Student: The target is a DUF982 domain-containing protein from Phyllobacterium: MRRLRFESVTVETRHVGRYRVIASVDAAADFLAHDWPTEKGPIHLRARIACLDALENALSADEAREAFIEAAKESGILIRDDR

The starting nanobody is: QVQLQESGGGLVQAGGSLRLSCAASGGTDLIQAMAWFRQAPGKAREFAAGIRLFNGRTDYEDSVKGRFTISRDNAKNTMYLQMNSLKPEDTAVYYCAAANRSTARGLWDESKFKYWGKGTQVTVSS

The two are predicted to dock like this:
Amino acid sequence: MRRLRFESVTVETRHVGRYRVIASVDAAADFLAHDWPTEKGPIHLRARIACLDALENALSADEAREAFIEAAKESGILIRDDR
Amino acid sequence: QVQLQESGGGLVQAGGSLRLSCAASGGTDLIQAMAWFRQAPGKAREFAAGIRLFNGRTDYEDSVKGRFTISRDNAKNTMYLQMNSLKPEDTAVYYCAAANRSTARGLWDESKFKYWGKGTQVTVSS
């Protein structure tokens, strides 16, 4: 889906030297669920719930982006927050 | 099975300060938002301050803005309400509440909060 776009966030992947640019709620939810490169903490779970709420129109895309950034910080994978 | 326990209430003179605490236990990983509600004698319970755990953002009811500060210690699963410049009209039972769903900015309806503490009395004398 191309709905729920947001200003991009760049994160580390499992592959050394490779980064991913995340620019939508769908992409953030997928990365959280399938591609998360480290141990999953409580902030990771909060970000998954926030993304689901945004996909159900109960939260804005920007609020879900903020939750994703907090999860990336918790796991030490945040490279760039293009705000 | 989230359980919430408030503490820190008491009697204080106008102009004074108090710090309320709310310790959360049980399935706390599912909590997306926490809030303080208050109920003055003879009045309906009303929202006072809230914090969204997924982004750390806070909201305040207008009558407490600038005087109350909500915060959270993630390691201790404890929410705080620092209450400064207290007035007699702040006299109320203060309740800690938690929600397991995200809340939109500015929408702090008590019906969205599944878990509640027993409340702690704050009395402000003139």

Tutor: All structures here are modeled, and the effects on binding are estimates that no experiment has tested.

Student: The first trial is S102D, numbering sequentially along each chain. Binder Ser102, in CDR3, hydrogen-bonds to target Asp53 through both backbone and side chain, and rests against Leu59. Would the variant bind weaker than the starting design, our reference, or stronger?

Tutor: Weaker, by prediction. No reliable binding arrangement emerges, probably because a hydrogen-bond donor becomes a negative charge facing another.

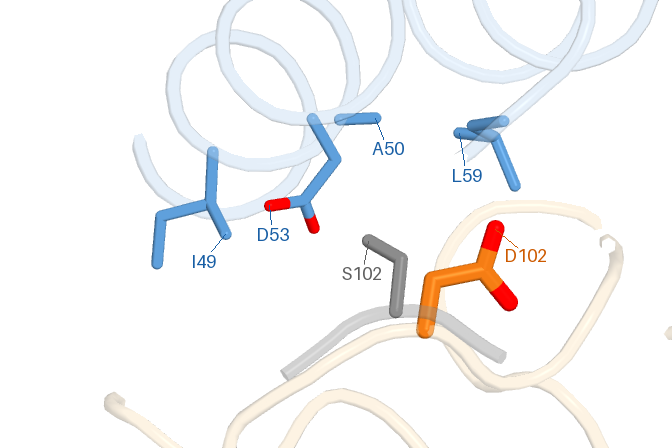
S102D is overlaid on the reference pose, with the old side chain gray, the new one orange, and target residues including Asp53 and Leu59 blue. Dashes in these pictures mark polar contacts in a single prediction; the description keeps to bonds found in a majority of the models.

Student: Binder Thr103 only grazes target Leu59 and Glu63. Say what T103P does to the interaction.

Tutor: It is predicted to loosen it, leaving the binder's placement uncertain. Proline may restrict the backbone beside Ser102.

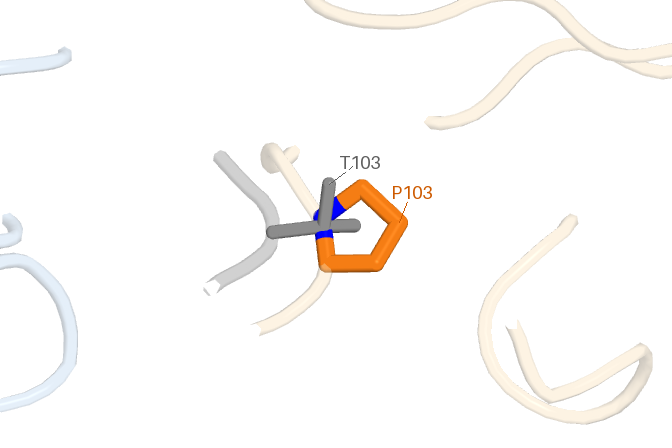
T103P is overlaid on the reference pose, with no target residue close enough to draw.

Student: Binder Arg101 brushes target Ile49 and Asp53. Tell me plainly whether R101T helps or harms binding.

Tutor: Harms, in the model. The new contacts are unclear, but losing a positive charge near the acidic Asp53 could matter.

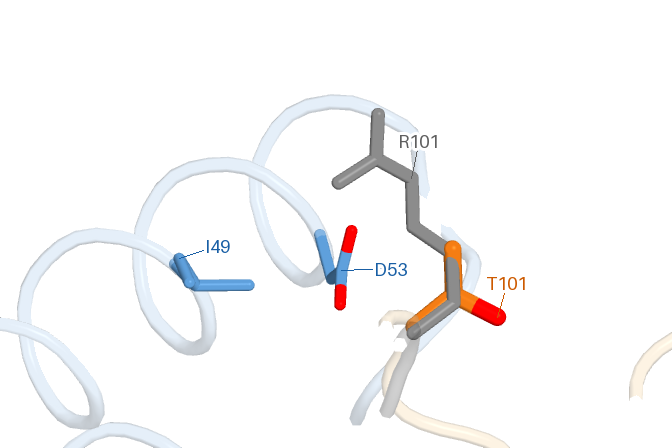
R101T is shown beside target Ile49 and Asp53.

Student: R101K+S102N+T103Y changes that whole stretch facing target Asp53 and Leu59. Weaker than the reference, or stronger?

Tutor: Predicted weaker, with no dependable pose. Losing the serine may contribute, though the three effects cannot be separated.

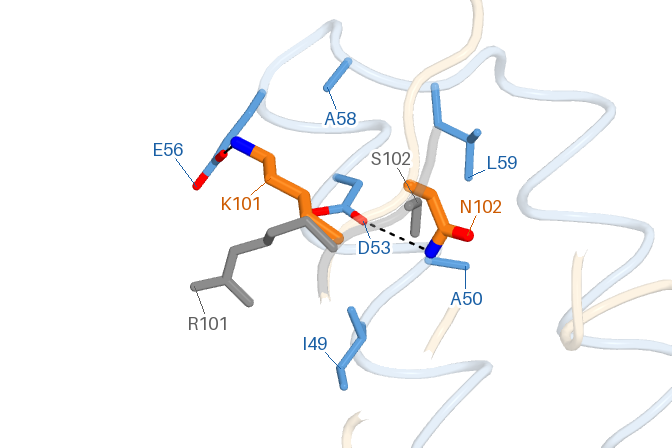
S102N and R101K appear near target Asp53, Glu56 and Leu59.

Student: F54R+R101Y+S102V alters two of those positions and CDR2's Phe54, which lies against target Ala50, Leu59 and Ala67. What happens to the interaction?

Tutor: The modeled interaction loosens, and its geometry is unresolved. Arginine may suit that nonpolar patch poorly, and valine lacks serine's hydroxyl.

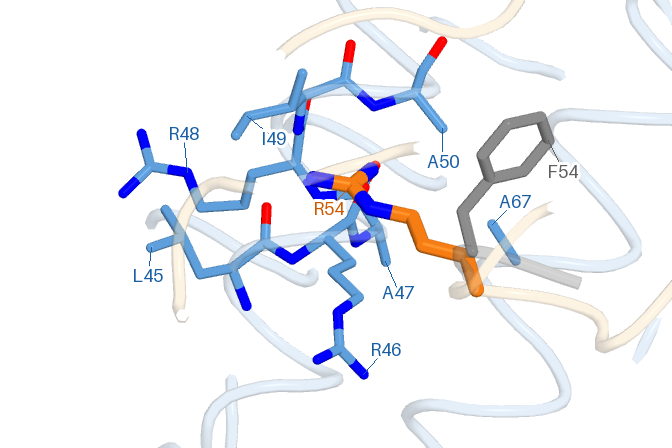
F54R is overlaid on the reference pose near target Arg46, Ala50 and Ala67.

Student: Does F54L+R101Y+S102R, facing the same patch and target Asp53, help or harm?

Tutor: It is expected to harm, and no clear pose emerges. A positive charge at 102 might attract Asp53, but apparently does not suffice in this combination.

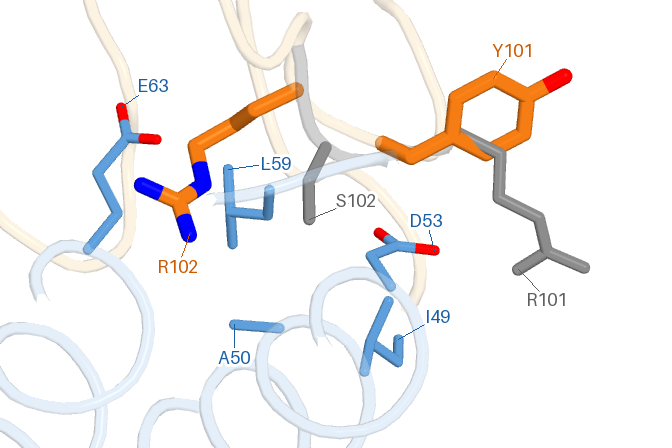
S102R and R101Y are overlaid on the reference pose near target Asp53 and Leu59.

Student: Next is I31T+Q32M+T103I. In CDR1, Ile31 skims target Arg46, while Gln32 hydrogen-bonds to Arg46's backbone and contacts Ile49. Binder Thr103 is peripheral. Weaker or stronger?

Tutor: Stronger, by prediction, so this becomes the reference. Thr31 makes a backbone hydrogen bond to Arg46, Met32 covers target Arg46, Ile49 and Ala50, and Ile103 just reaches Leu59. Binder Leu30, Phe54 and Asn55 also gain packing. A better fit along the target helix is plausible, though this trial cannot apportion credit.

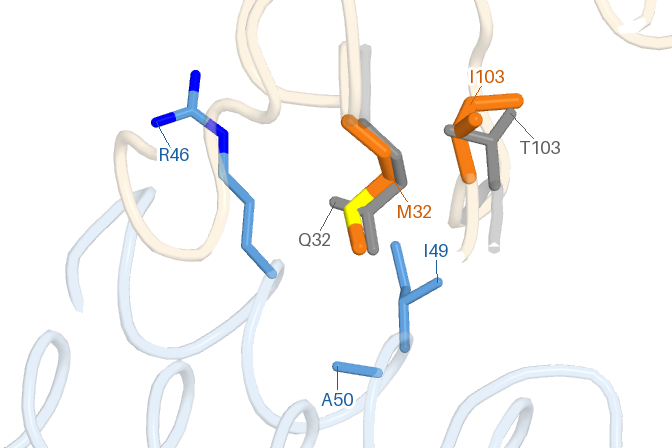
Q32M and T103I are shown with target Arg46, Ile49 and Ala50.

Student: Binder Ser102 still hydrogen-bonds to target Asp53. What does S102L do?

Tutor: It greatly loosens the predicted interaction, leaving no trustworthy pose. Leucine probably crowds the site, and its side chain cannot donate a hydrogen bond.

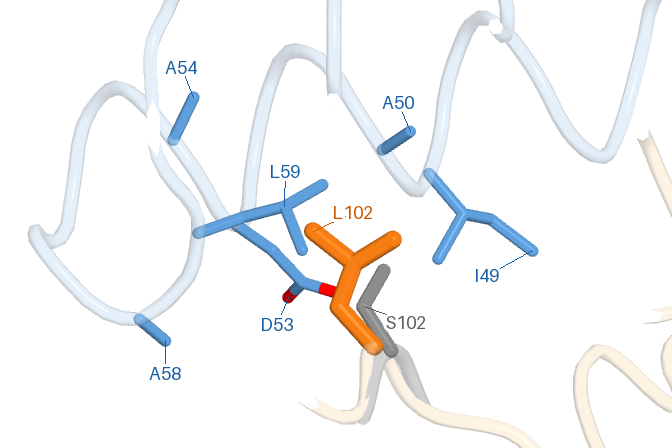
S102L is overlaid on the reference pose near target Asp53 and Leu59.

Student: Binder Asp29 lightly touches target Pro42, Leu45 and Arg46; Leu53 leans on Arg46; and Ala104 skirts Ala58, Leu59 and Glu63. Does D29I+L53D+A104Q help or harm?

Tutor: Harms greatly, in the model, and the pose is uncertain. Aspartate might pair with arginine, but leucine's packing may be worth more. Either other substitution could also be responsible.

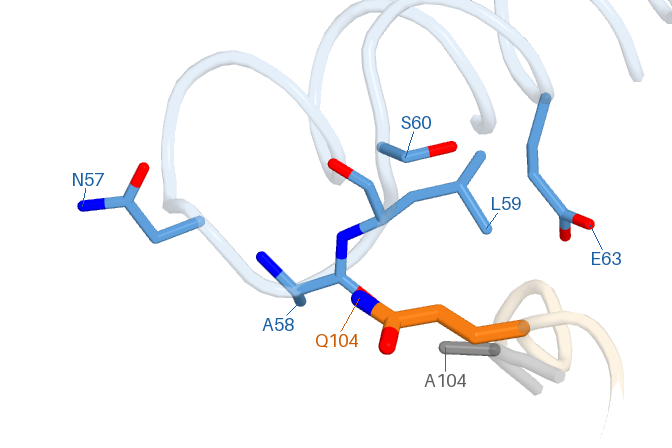
A104Q is shown near target Ala58, Leu59 and Glu63.

Student: Binder Phe54 now also contacts target Glu63, Asn55 hydrogen-bonds to Glu66, and Asn100 grazes Ile49. Would F54L+N55A+N100S bind weaker or stronger?

Tutor: Much weaker, by prediction. With no reliable placement, the contacts cannot explain why.

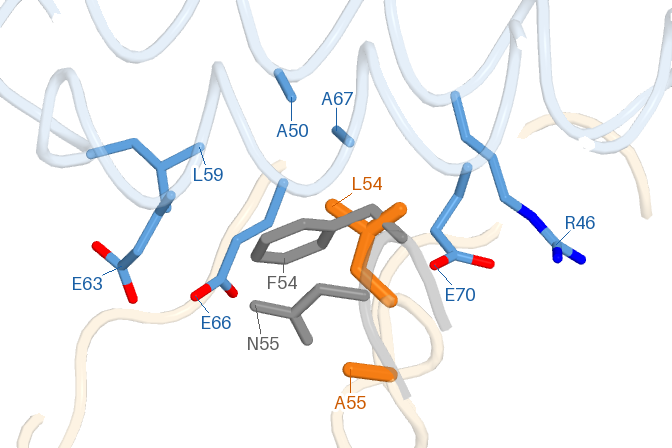
F54L and N55A appear near target Leu59, Glu66 and Ala67.

Student: F54N+R57L+S102L replaces the packing phenylalanine, the hydrogen-bonding serine and binder Arg57, which forms a salt bridge with target Glu66. Say what that does.

Tutor: The computed interaction loosens sharply, with no settled arrangement. S102L is already very unfavorable alone, and removing Arg57's charge may add to that.

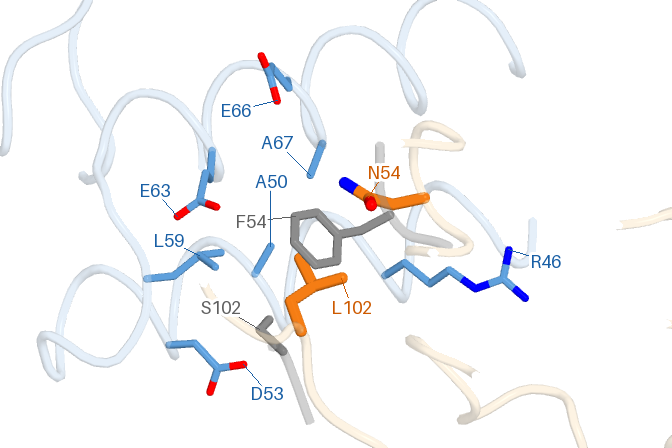
F54N and S102L are overlaid on the reference pose near target Asp53, Leu59 and Ala67.

Student: Binder Leu30 sits against target Leu45. Does L30V help or harm?

Tutor: It helps predicted binding greatly and becomes the reference. Val30 contacts both Leu45 and Ile49, so the shorter, branched side chain seems to fit this hydrophobic helix face better.

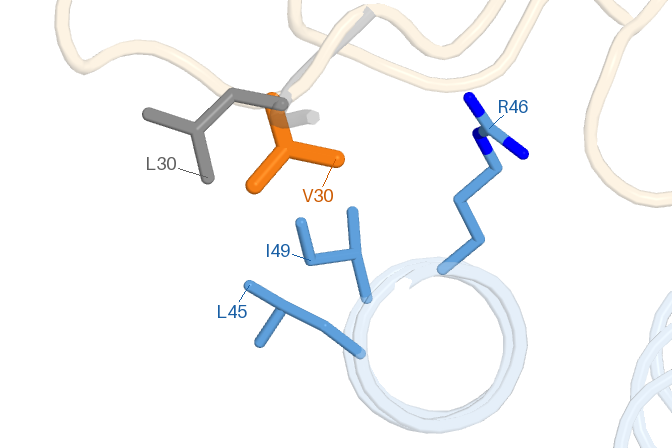
L30V is shown with target Leu45, Arg46 and Ile49.

Student: With Val30 against those two target residues, would V30M bind weaker or stronger?

Tutor: Much weaker, the model suggests. Met30 scarcely touches either. Leucine, valine and methionine are all hydrophobic, so compact shape probably makes the difference.

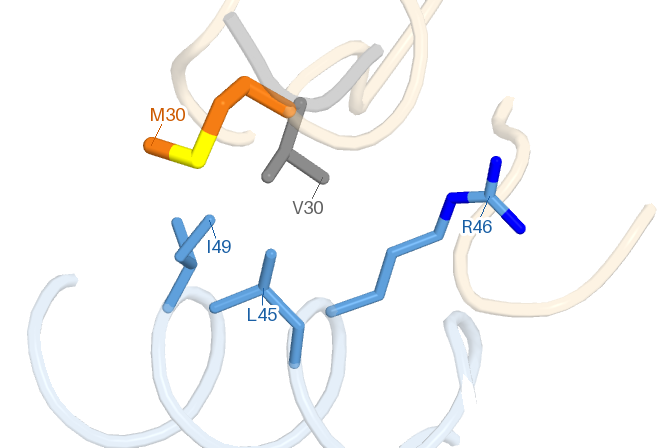
V30M is shown with target Leu45, Arg46 and Ile49.

Student: Binder Met32 lies across target Arg46, Ile49 and Ala50. What does reverting it with M32Q do?

Tutor: It loosens the predicted interaction greatly. Gln32 regains its hydrogen bond to Arg46's backbone but misses Ala50. Binder Val30 also loses target Leu45, and binder Arg52 loses a salt bridge to Glu63. Methionine's nonpolar packing appears more valuable than that hydrogen bond.

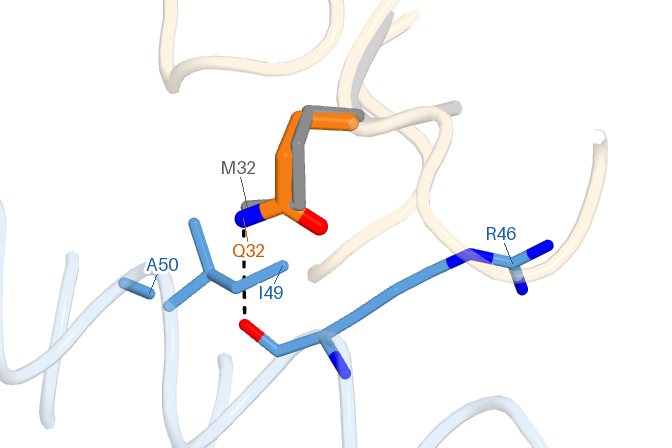
M32Q is shown with target Arg46, Ile49 and Ala50.

Student: In the reference, binder Phe54 contacts target Leu59, Glu63 and Ala67. Tell me plainly whether F54V helps or harms.

Tutor: Helps, by prediction, and it is carried forward. Val54 rests against target Arg46 and Ala67. Binder Asn55 trades its hydrogen bond to Glu66 for packing against Glu70, and Arg52's salt bridge disappears. The smaller residue may let the loop settle differently, but these mixed changes do not clearly explain the gain.

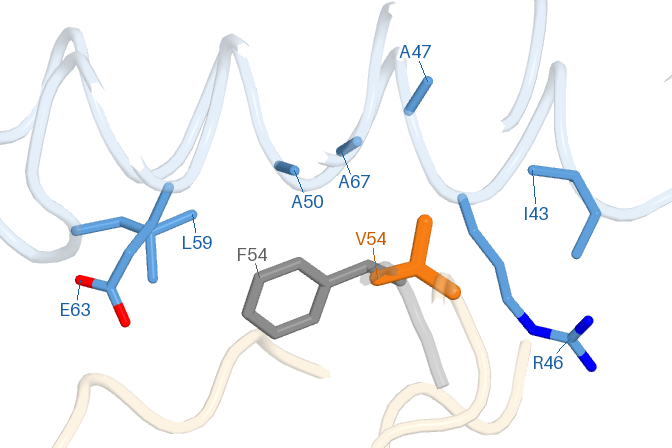
F54V is shown near target Arg46, Leu59, Glu63 and Ala67.

Student: Binder Met32 now contacts target Arg46 and Ile49, Leu53 leans on Arg46, and Arg57 pairs with Glu66. Would M32L+L53E+R57K bind weaker or stronger?

Tutor: Predicted much weaker, without a credible pose. An acid at binder position 53 again accompanies a large loss, though leucine's branching or lysine's shorter reach could also matter.

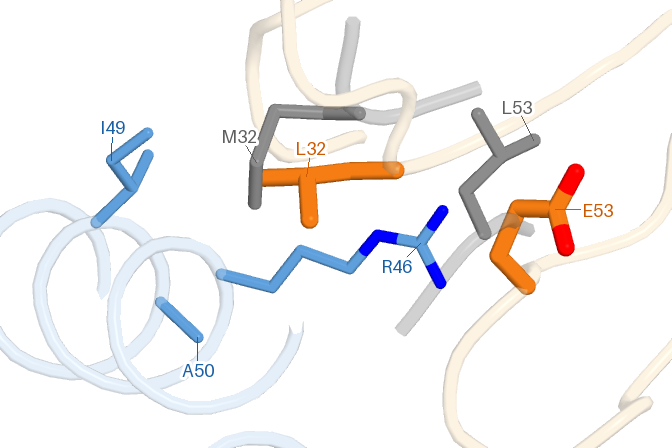
M32L and L53E appear with target Arg46, Ile49 and Ala50.

Student: Which design is best overall?

Tutor: The one carrying L30V+I31T+Q32M+F54V+T103I, predicted to bind far better than the start: QVQLQESGGGLVQAGGSLRLSCAASGGTDVTMAMAWFRQAPGKAREFAAGIRLVNGRTDYEDSVKGRFTISRDNAKNTMYLQMNSLKPEDTAVYYCAAANRSIARGLWDESKFKYWGKGTQVTVSS

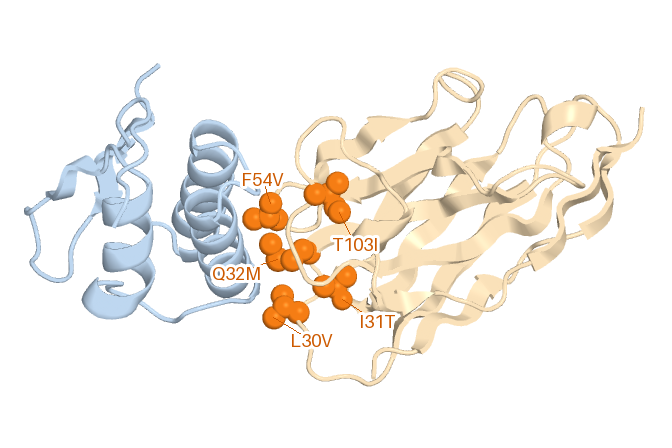
The final complex shows the target in pale blue and the binder in pale orange, with side chains changed from the start as orange spheres.

Student: What does this target want from a binder?

Tutor: The predictions favor well-fitted nonpolar side chains against target Leu45, Ile49, Ala67 and Arg46. On the binder, that means compact valines at 30 and 54 and methionine at 32, each supported by a single substitution. Thr31 and Leu53 also engage Arg46, though neither is tested alone.

For the target's acidic residues, they favor hydrogen-bond donors and positive charges. Small, polar Ser102 holds target Asp53. In the final model, binder Arg101 pairs with Asp53 and Glu56, Arg57 with Glu66, and Arg105 with Asp62, Glu63 and Glu66.

They disfavor replacing Ser102, and placing methionine at 30, glutamine at 32, threonine at 101 or proline at 103. Acids at binder position 53 also look risky, although that evidence comes only from combined substitutions.